User: A lysine on my target, a PepSY domain-containing protein from Vibrio, lies against a binder phenylalanine while pairing with acidic side chains from the same binder loop.

The target is: MNKWFLGLALAAIASSAIADVDVTIPKQRVVCESKQSIATFIKRKGVANKVKLPAGCKALDVKRRAEVIKRYSKLGYLEVKLNTGNRVYVDKDAIRRG

The starting minibinder is: QSSYDPFGEPPPKELAFLRRILREARRRGLTSREALYRFVARRIRASGYDAELLAFFRRDLEAAARRAGPNWLRELYRDFFQ

Folding the sequences together gives this model.
């Protein structure tokens, strides 16, 4: 029960993504299944007053809590894990901290 | 029922039903996580909806509780009512 077990505890703590990545996606914001579909959505948003959703995208019916998995900030989107476990892509400007 | 969409959202009818249950729970003044969960679970099971709807609610309840601390109930209701 000495310094060896301390290393295991640190490894377990280090695997937690909760501390720095908590976000909320408001109701009616768009999420997509793939990088390609979110990229298409972002492109359509930039050139159209009304945006037809690409295949594999949906406007959320319920506000969703999520954790950021990866930031593709130069491309304008994030990969997130929804509180249901689903991994999806979302416009970086569609989320709120916390 | 059939599996939910790729984003894990219940069909509109099931969400509407869950919202109605939650309005009733709020009107009754249920304030503990345990009492709220039992109330919702009882209603979902009585409706014939499957375990997926209850699991969706439970995960949202757990996420609200983890993130909002003492404000969890207010935040949970905001998830479904805006």
């Amino acid at each position: 029960m000495n310094k060896w077990f301390l290393g295991l505890a640190l490894a377990a703590i280090a695997s937690s993504a909760i501390a720095d990545v908590d976000v909320t996606i408001p109701k009616q914001r768009v999420v997509c299944e793939s990088k390609q579909s979110i990229a298409t959505f972002i492109k359509r948003k930039g050139v159209a007053n009304k945006v037809k959703l690409p295949a594999g995208c949906k406007a959320l019916d319920v506000k969703r809590r999520a954790e950021v998995i990866k930031r593709y900030s130069k491309l304008g989107y994030l990969e997130v894990k929804l509180n249901t476990g689903n991994r999806v892509y979302v416009d970086k400007d569609a989320i709120r901290r916390g | 029922q059939s599996s939910y969409d790729p984003f894990g959202e219940p069909p509109p009818k099931e969400l509407a039903f869950l919202r109605r249950i939650l309005r009733e729970a709020r009107r009754r003044g249920l304030t503990s996580r345990e009492a709220l969960y039992r109330f919702v679970a009882r209603r979902i099971r009585a409706s014939g909806y499957d375990a997926e709807l209850l699991a969706f609610f439970r995960r949202d309840l757990e996420a609200a509780a983890r993130r909002a601390g003492p404000n969890w109930l207010r935040e949970l209701y905001r998830d479904f009512f805006q």

How should I read the comparisons?

Reply: All structures and outcomes are computed, and no experiment supports them. Each variant is compared with the reference, the best design so far. The lysine is the target's Lys58, and the phenylalanine is the binder's Phe7.

User: The binder's Arg19, in helix 1, hydrogen-bonds to the backbone of target Asp61 and sits near target Lys27. In which direction does lysine in place of Arg19 push binding?

Reply: Nowhere much, by prediction, so the reference stays. Lysine keeps the positive charge near Lys27 but loses the hydrogen bond, which apparently contributes little.

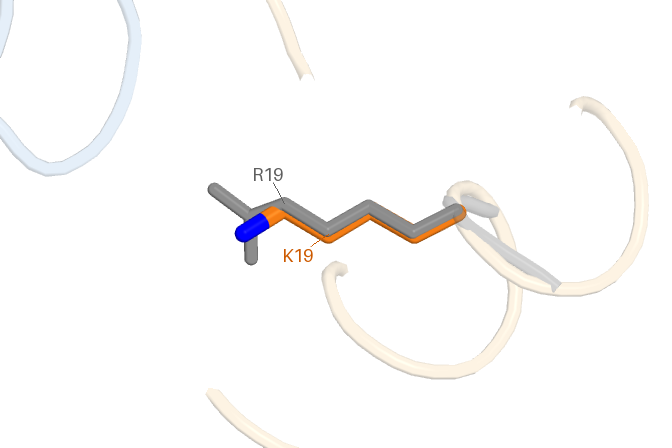
Lysine in place of Arg19, with the old binder overlaid on the new pose and no target residue near enough to draw; close-ups show old side chains gray, new ones orange and target residues blue. Only one of the repeated predictions is pictured each time, with dashes for its possible hydrogen bonds; only those that persist from model to model count as bonds in the text.

User: Take glutamine in place of both Asp5 and Arg19, tryptophan in place of Arg66 and tyrosine in place of Glu75. Asp5 pairs with target Lys58, Arg66 with target Asp22 and Glu67, and Glu75 with target Lys63. Does the binder stick better?

Reply: No, predicted binding is much worse, and no reliable pose emerges. Removing so many charged partners may be responsible, but no single mutation can be blamed.

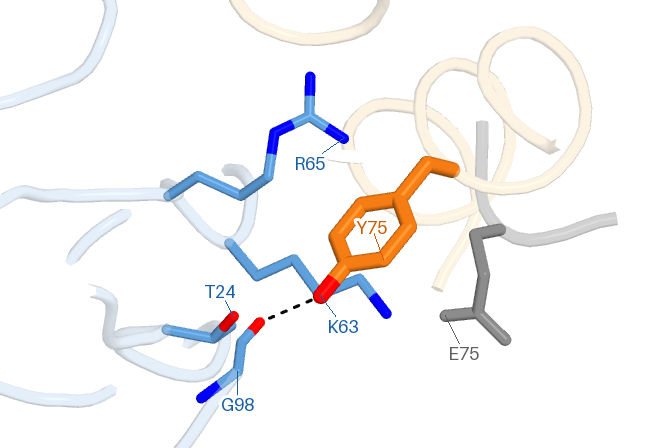
Tyrosine in place of Glu75, with target Thr24, Lys63, Arg65 and Gly98.

User: Next come aspartate in place of Gly8, serine in place of Glu9, glycine in place of Ala63 and leucine in place of Phe80. On the target, Gly8 grazes Arg64, Thr84 and Asn86, while Glu9 pairs with Lys58 and Arg64 and hydrogen-bonds to the Asp61 and Val62 backbone. Ala63 rests on target Arg65, and Phe80 on target Val62. Is this likely to strengthen binding?

Reply: No, it probably weakens it greatly. The binder has no dependable placement. Serine seems too short for Glu9's network, though the effects are entangled.

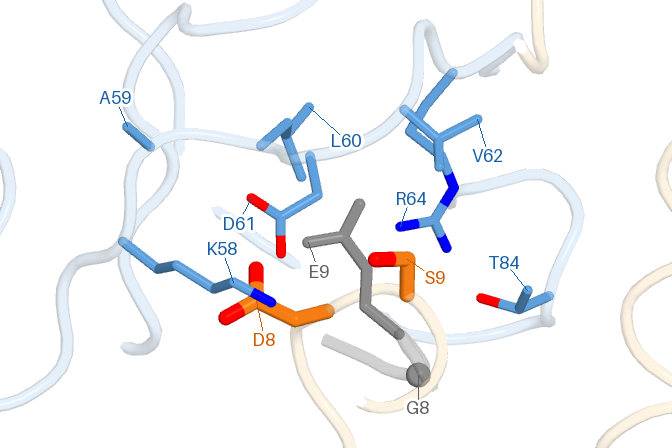
Serine in place of Glu9 and aspartate in place of Gly8, overlaid on the reference pose near target Lys58, Asp61 and Arg64.

User: Does glutamine in place of Gly8 alone, at that lightly touching loop position, enhance binding?

Reply: No, it sharply reduces predicted binding and leaves the pose uncertain. Between the binder's Phe7 and Glu9, the loop may need glycine's small size or unusual backbone freedom.

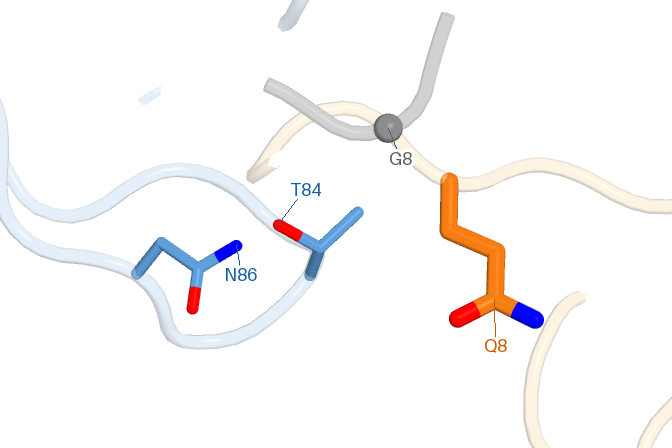
Glutamine in place of Gly8, with target Thr84 and Asn86.

User: The binder's Ala64, in helix 3, only brushes target Arg65. Which direction does binding move with isoleucine in place of Ala64?

Reply: Upward in the prediction, making this the reference. Isoleucine packs against Arg65, plausibly using the nonpolar stretch of that side chain, although the binder's Leu15 loses contact with target Val62.

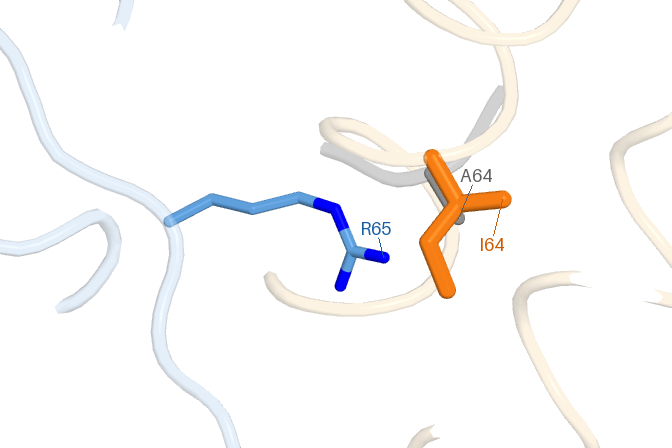
Isoleucine in place of Ala64, with target Arg65.

User: Consider aspartate in place of Gln1, tryptophan in place of Glu9 and glutamine in place of both Asp5 and Asp60. Gln1 has no lasting contact, Asp5 and Glu9 pair with target Lys58, and Asp60 pairs with target Arg65. In what direction, if any, would binding move?

Reply: Steeply downward, as modelled, with no trustworthy pose. Stripping acids from beside these basic target residues could explain it, as could tryptophan's bulk.

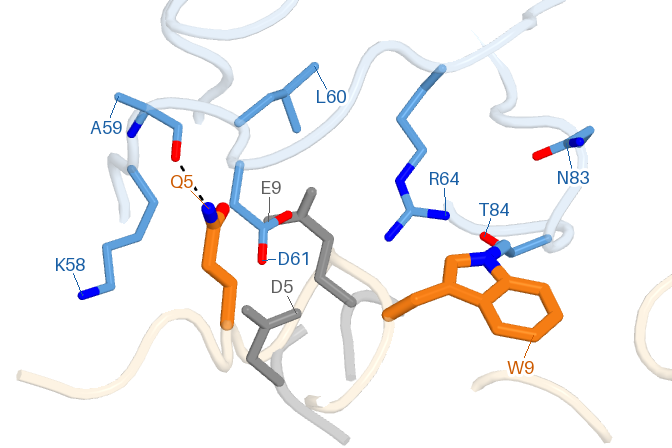
Tryptophan in place of Glu9 and glutamine in place of Asp5, with target Lys58, Leu60, Asp61 and Arg64.

User: In which direction does tyrosine in place of Asp60 push binding, given that aspartate's salt bridge to target Arg65?

Reply: Far downward, according to the prediction, and the pose is unresolved. In this binder, the ring apparently cannot compensate for the lost charge pair.

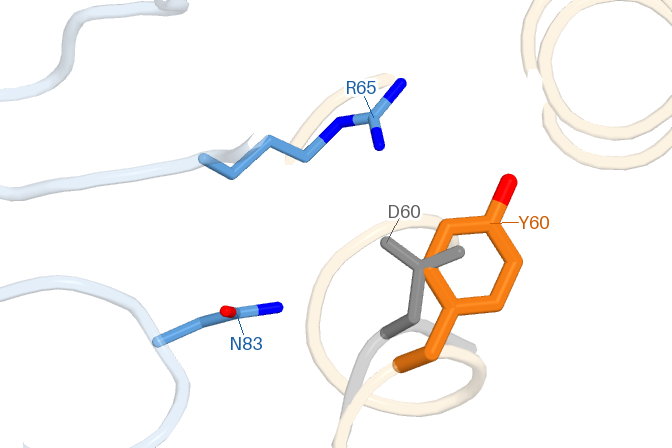
Tyrosine in place of Asp60, overlaid on the reference pose near target Arg65 and Asn83.

User: Now take threonine in place of Glu9, phenylalanine in place of Leu15, lysine in place of Arg78 and leucine in place of Gln82. Glu9 grips the target's Lys58 to Val62 stretch. Leu15 and Arg78 skim target Asp61 and Lys63 respectively, and Gln82 makes a backbone hydrogen bond with target Lys27. Does this stick better?

Reply: No, computed binding is far worse, without a credible pose. Losing Glu9 is again a suspect, but it is not tested alone here.

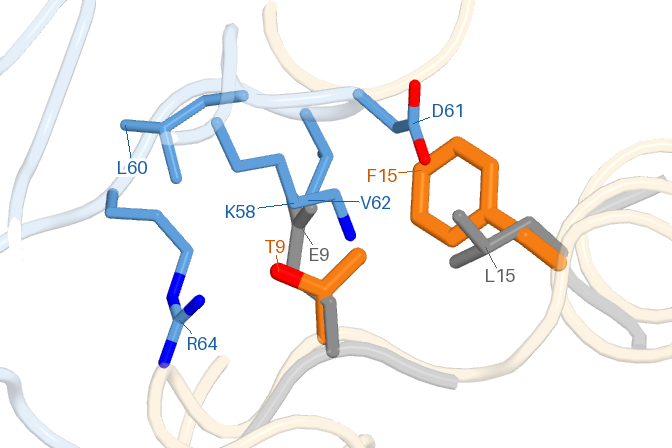
Threonine in place of Glu9 and phenylalanine in place of Leu15, overlaid on the reference pose near target Lys58, Asp61 and Val62.

User: Is glycine in place of Asp5, the loop residue paired with target Lys58, likely to strengthen binding?

Reply: Yes, likely, and it becomes the reference. Gly5 merely grazes target Asn86, but the binder's Gly8 gains a backbone hydrogen bond with target Arg64, and Glu9 now packs against target Val62. The binder's Arg67 also nears the like-charged target Arg65. A more flexible loop may settle well enough to outweigh the lost salt bridge.

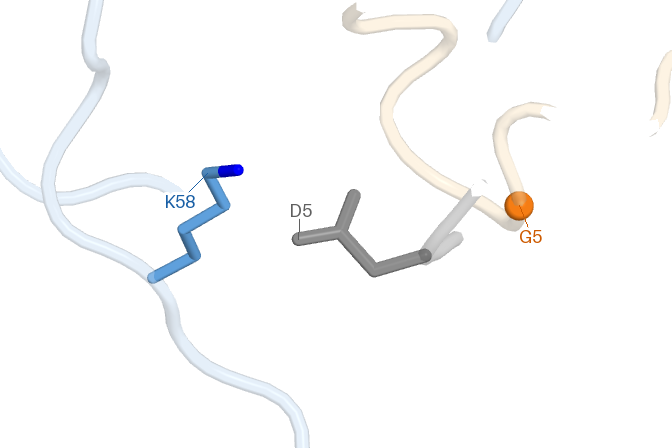
Glycine in place of Asp5, with target Lys58.

User: Asp60 still pairs with target Arg65. Does tyrosine in place of Asp60 enhance binding of this reference?

Reply: No, it reduces predicted binding, though less drastically than before. Tyrosine packs against target Val62 and Asn83 and hydrogen-bonds to the target's Lys63 backbone. However, the salt bridge goes, the binder's Gly8 and Phe56 lose contacts with target Arg64, and its Arg59 loses a backbone hydrogen bond with Asn83. Fitting the ring may displace its neighbours.

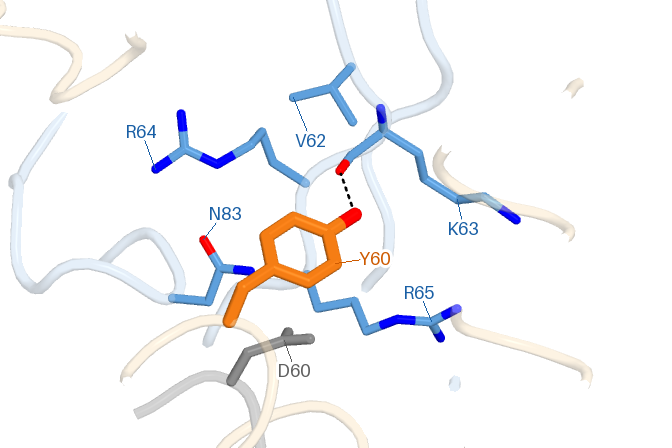
Tyrosine in place of Asp60, with target Val62, Lys63, Arg64, Arg65 and Asn83.

User: Glu9 pairs with target Lys58 and hydrogen-bonds to the backbone of target Asp61 and Val62, despite sharing Asp61's charge. Which direction does binding move with glutamine in place of Glu9?

Reply: Sharply downward in the model. Glutamine keeps those hydrogen bonds and touches target Lys58 and Leu60, but the salt bridge is gone. The binder's Phe7 and Gly8 also lose their backbone bonds with target Arg64. Since the shape hardly changes, the negative charge seems to be what secures the loop.

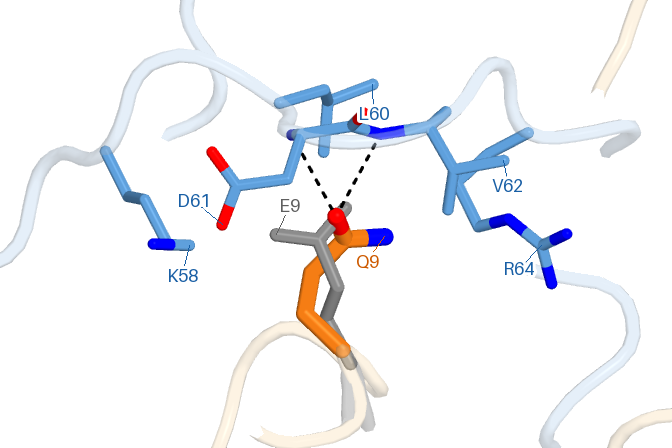
Glutamine in place of Glu9, with target Lys58, Leu60, Asp61, Val62 and Arg64.

User: Combine glutamate in place of Arg43, tyrosine in place of Asp60, glycine in place of Ala63 and alanine in place of Ile64. Arg43, in helix 2, has no regular target contact, and the others all meet target Arg65. In what direction, if any, would binding move?

Reply: Upward, by prediction, and this becomes the reference. Tyr60 hydrogen-bonds to the target's Lys63 backbone and packs against target Asn83, while the other new residues make no steady contact. The binder's Glu9 gains a salt bridge to target Arg64, and its Arg78 a backbone hydrogen bond with Lys63. Smaller neighbours may let helix 3 accommodate the ring, but no mutation earns the credit alone.

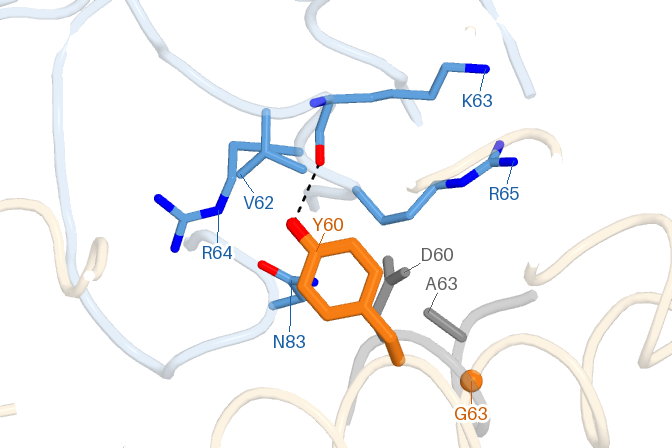
Tyrosine in place of Asp60 and glycine in place of Ala63, with target Lys63, Arg65 and Asn83.

User: The binder's Arg59 rests on target Thr84. In which direction does glutamine in place of Arg59 push binding?

Reply: Predicted binding stays about level, and the reference is kept. Glutamine just reaches target Asn83, while the binder's Tyr60 picks up target Val62. The Thr84 contact seems dispensable, or that gain offsets it.

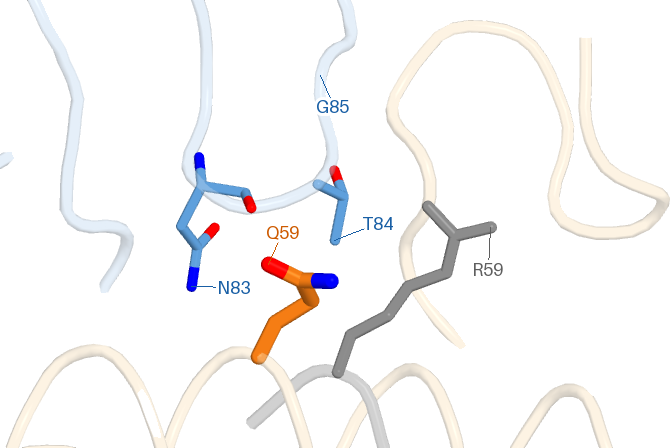
Glutamine in place of Arg59, with target Asn83, Thr84 and Gly85.

User: Phe56, in the same helix, also lies against target Thr84. Does aspartate in place of Phe56 make the binder stick better?

Reply: No, expected binding is much worse, with no convincing pose. A short, charged side chain probably cannot replace the ring's nonpolar packing, which may also support the binder's fold.

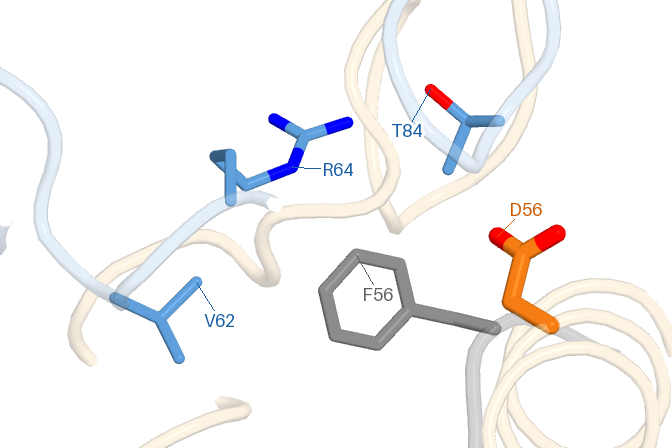
Aspartate in place of Phe56, overlaid on the reference pose near target Val62, Arg64 and Thr84.

User: Is threonine in place of Tyr60, which meets the target's Lys63 backbone and Asn83, likely to strengthen binding?

Reply: No, it probably weakens it severely, and the placement becomes unreliable. Threonine keeps a hydroxyl but presumably lacks tyrosine's reach, and it has no charge to pair as aspartate does.

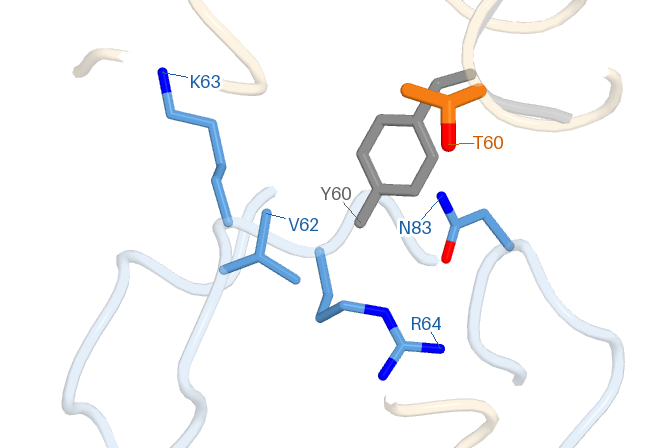
Threonine in place of Tyr60, overlaid on the reference pose near target Lys63 and Asn83.

User: The binder's Asp79, in helix 4, forms a salt bridge with target Arg65. Does serine in place of Asp79 enhance binding?

Reply: No, it greatly reduces computed binding. Serine still hydrogen-bonds to Arg65, but the binder's Arg78 now sits near the like-charged target Lys63, and Glu9 loses its packing against target Lys58. This basic patch appears to need an acid.

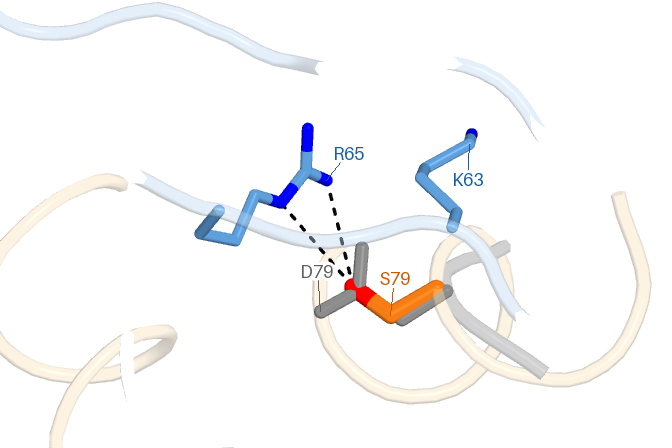
Serine in place of Asp79, with target Lys63 and Arg65.

User: Take arginine in place of Glu9, lysine in place of Arg19, serine in place of Phe56 and methionine in place of Arg59. Glu9 pairs with target Lys58 and Arg64, Arg19 bonds to the target's Asp61 backbone, and the others touch target Thr84. Which direction does binding move?

Reply: Far downward in the prediction, with no settled pose. Charge reversal at position 9 and loss of the Phe56 ring are plausible causes that cannot be separated.

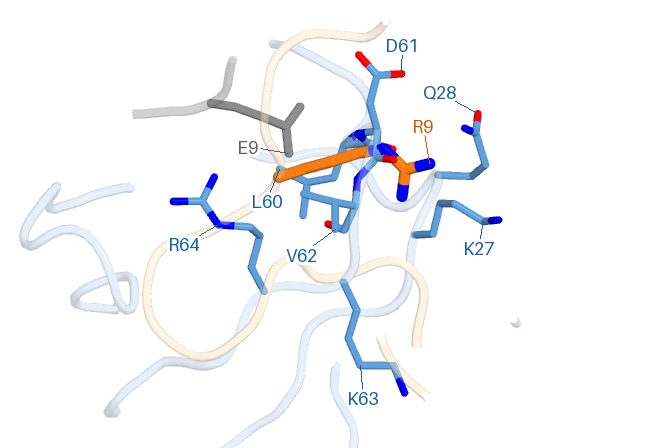
Arginine in place of Glu9, overlaid on the reference pose near target Asp61, Val62 and Arg64.

User: Consider glutamine in place of Glu9, phenylalanine in place of Glu75, lysine in place of Arg78 and asparagine in place of Phe80. On the target, Glu9 holds Lys58 and Arg64, Glu75 pairs with Arg65, Arg78 makes a backbone bond with Lys63, and Phe80 covers Val62. In what direction, if any, would binding move?

Reply: Strongly downward, as predicted, and no pose is dependable. Glutamine at position 9 is costly alone in an earlier reference, so it may suffice here, leaving the other mutations' effects unknown.

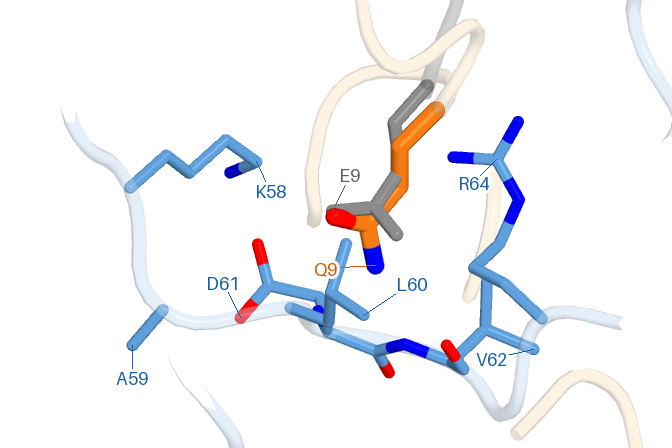
Glutamine in place of Glu9, overlaid on the reference pose near target Lys58, Asp61, Val62 and Arg64.

User: Which design comes out best overall?

Reply: The one carrying Gly5, Glu43, Tyr60 and Gly63, with position 64 back to alanine. Its modelled interface is confident, and it is predicted to bind far better than the start.

Its sequence is: QSSYGPFGEPPPKELAFLRRILREARRRGLTSREALYRFVAREIRASGYDAELLAFFRRYLEGAARRAGPNWLRELYRDFFQ

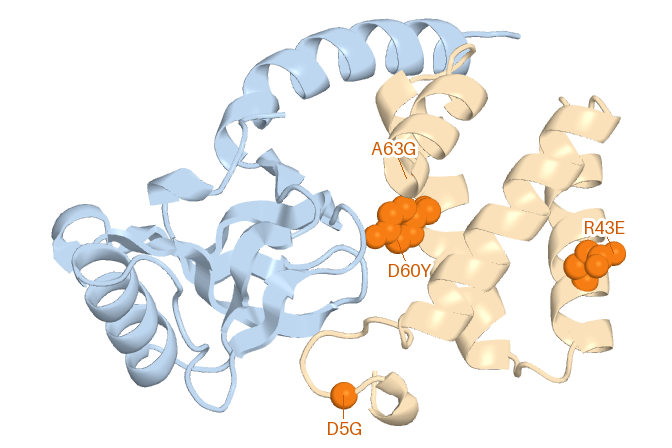
The final complex, with the target pale blue, the binder pale orange and side chains that differ from the start as orange spheres.

User: What does this target want from a binder?

Reply: The predictions favor acids facing its basic residues: binder Glu9 at target Lys58 and Arg64, and binder Asp79, alongside Glu75, at target Arg65. Not every salt bridge is needed, since glycine does better than aspartate at binder position 5.

They also favor aromatic packing. The binder's Phe7 lies across target Val31, Cys32, Glu33, Cys57, Lys58 and Val88, though no variant tests it. Binder Phe56 covers target Thr84, and Phe80 covers target Val62. Tyrosine at binder position 60 reaches target Lys63 and Asn83, but is favored only in the combination that includes Glu43, Gly63 and Ala64.

On the binder, positions 19 and 59 tolerate lysine and glutamine respectively. The predictions argue against neutralizing Glu9 or Asp79, enlarging Gly8, putting an acid at position 56, or shortening Tyr60 to threonine.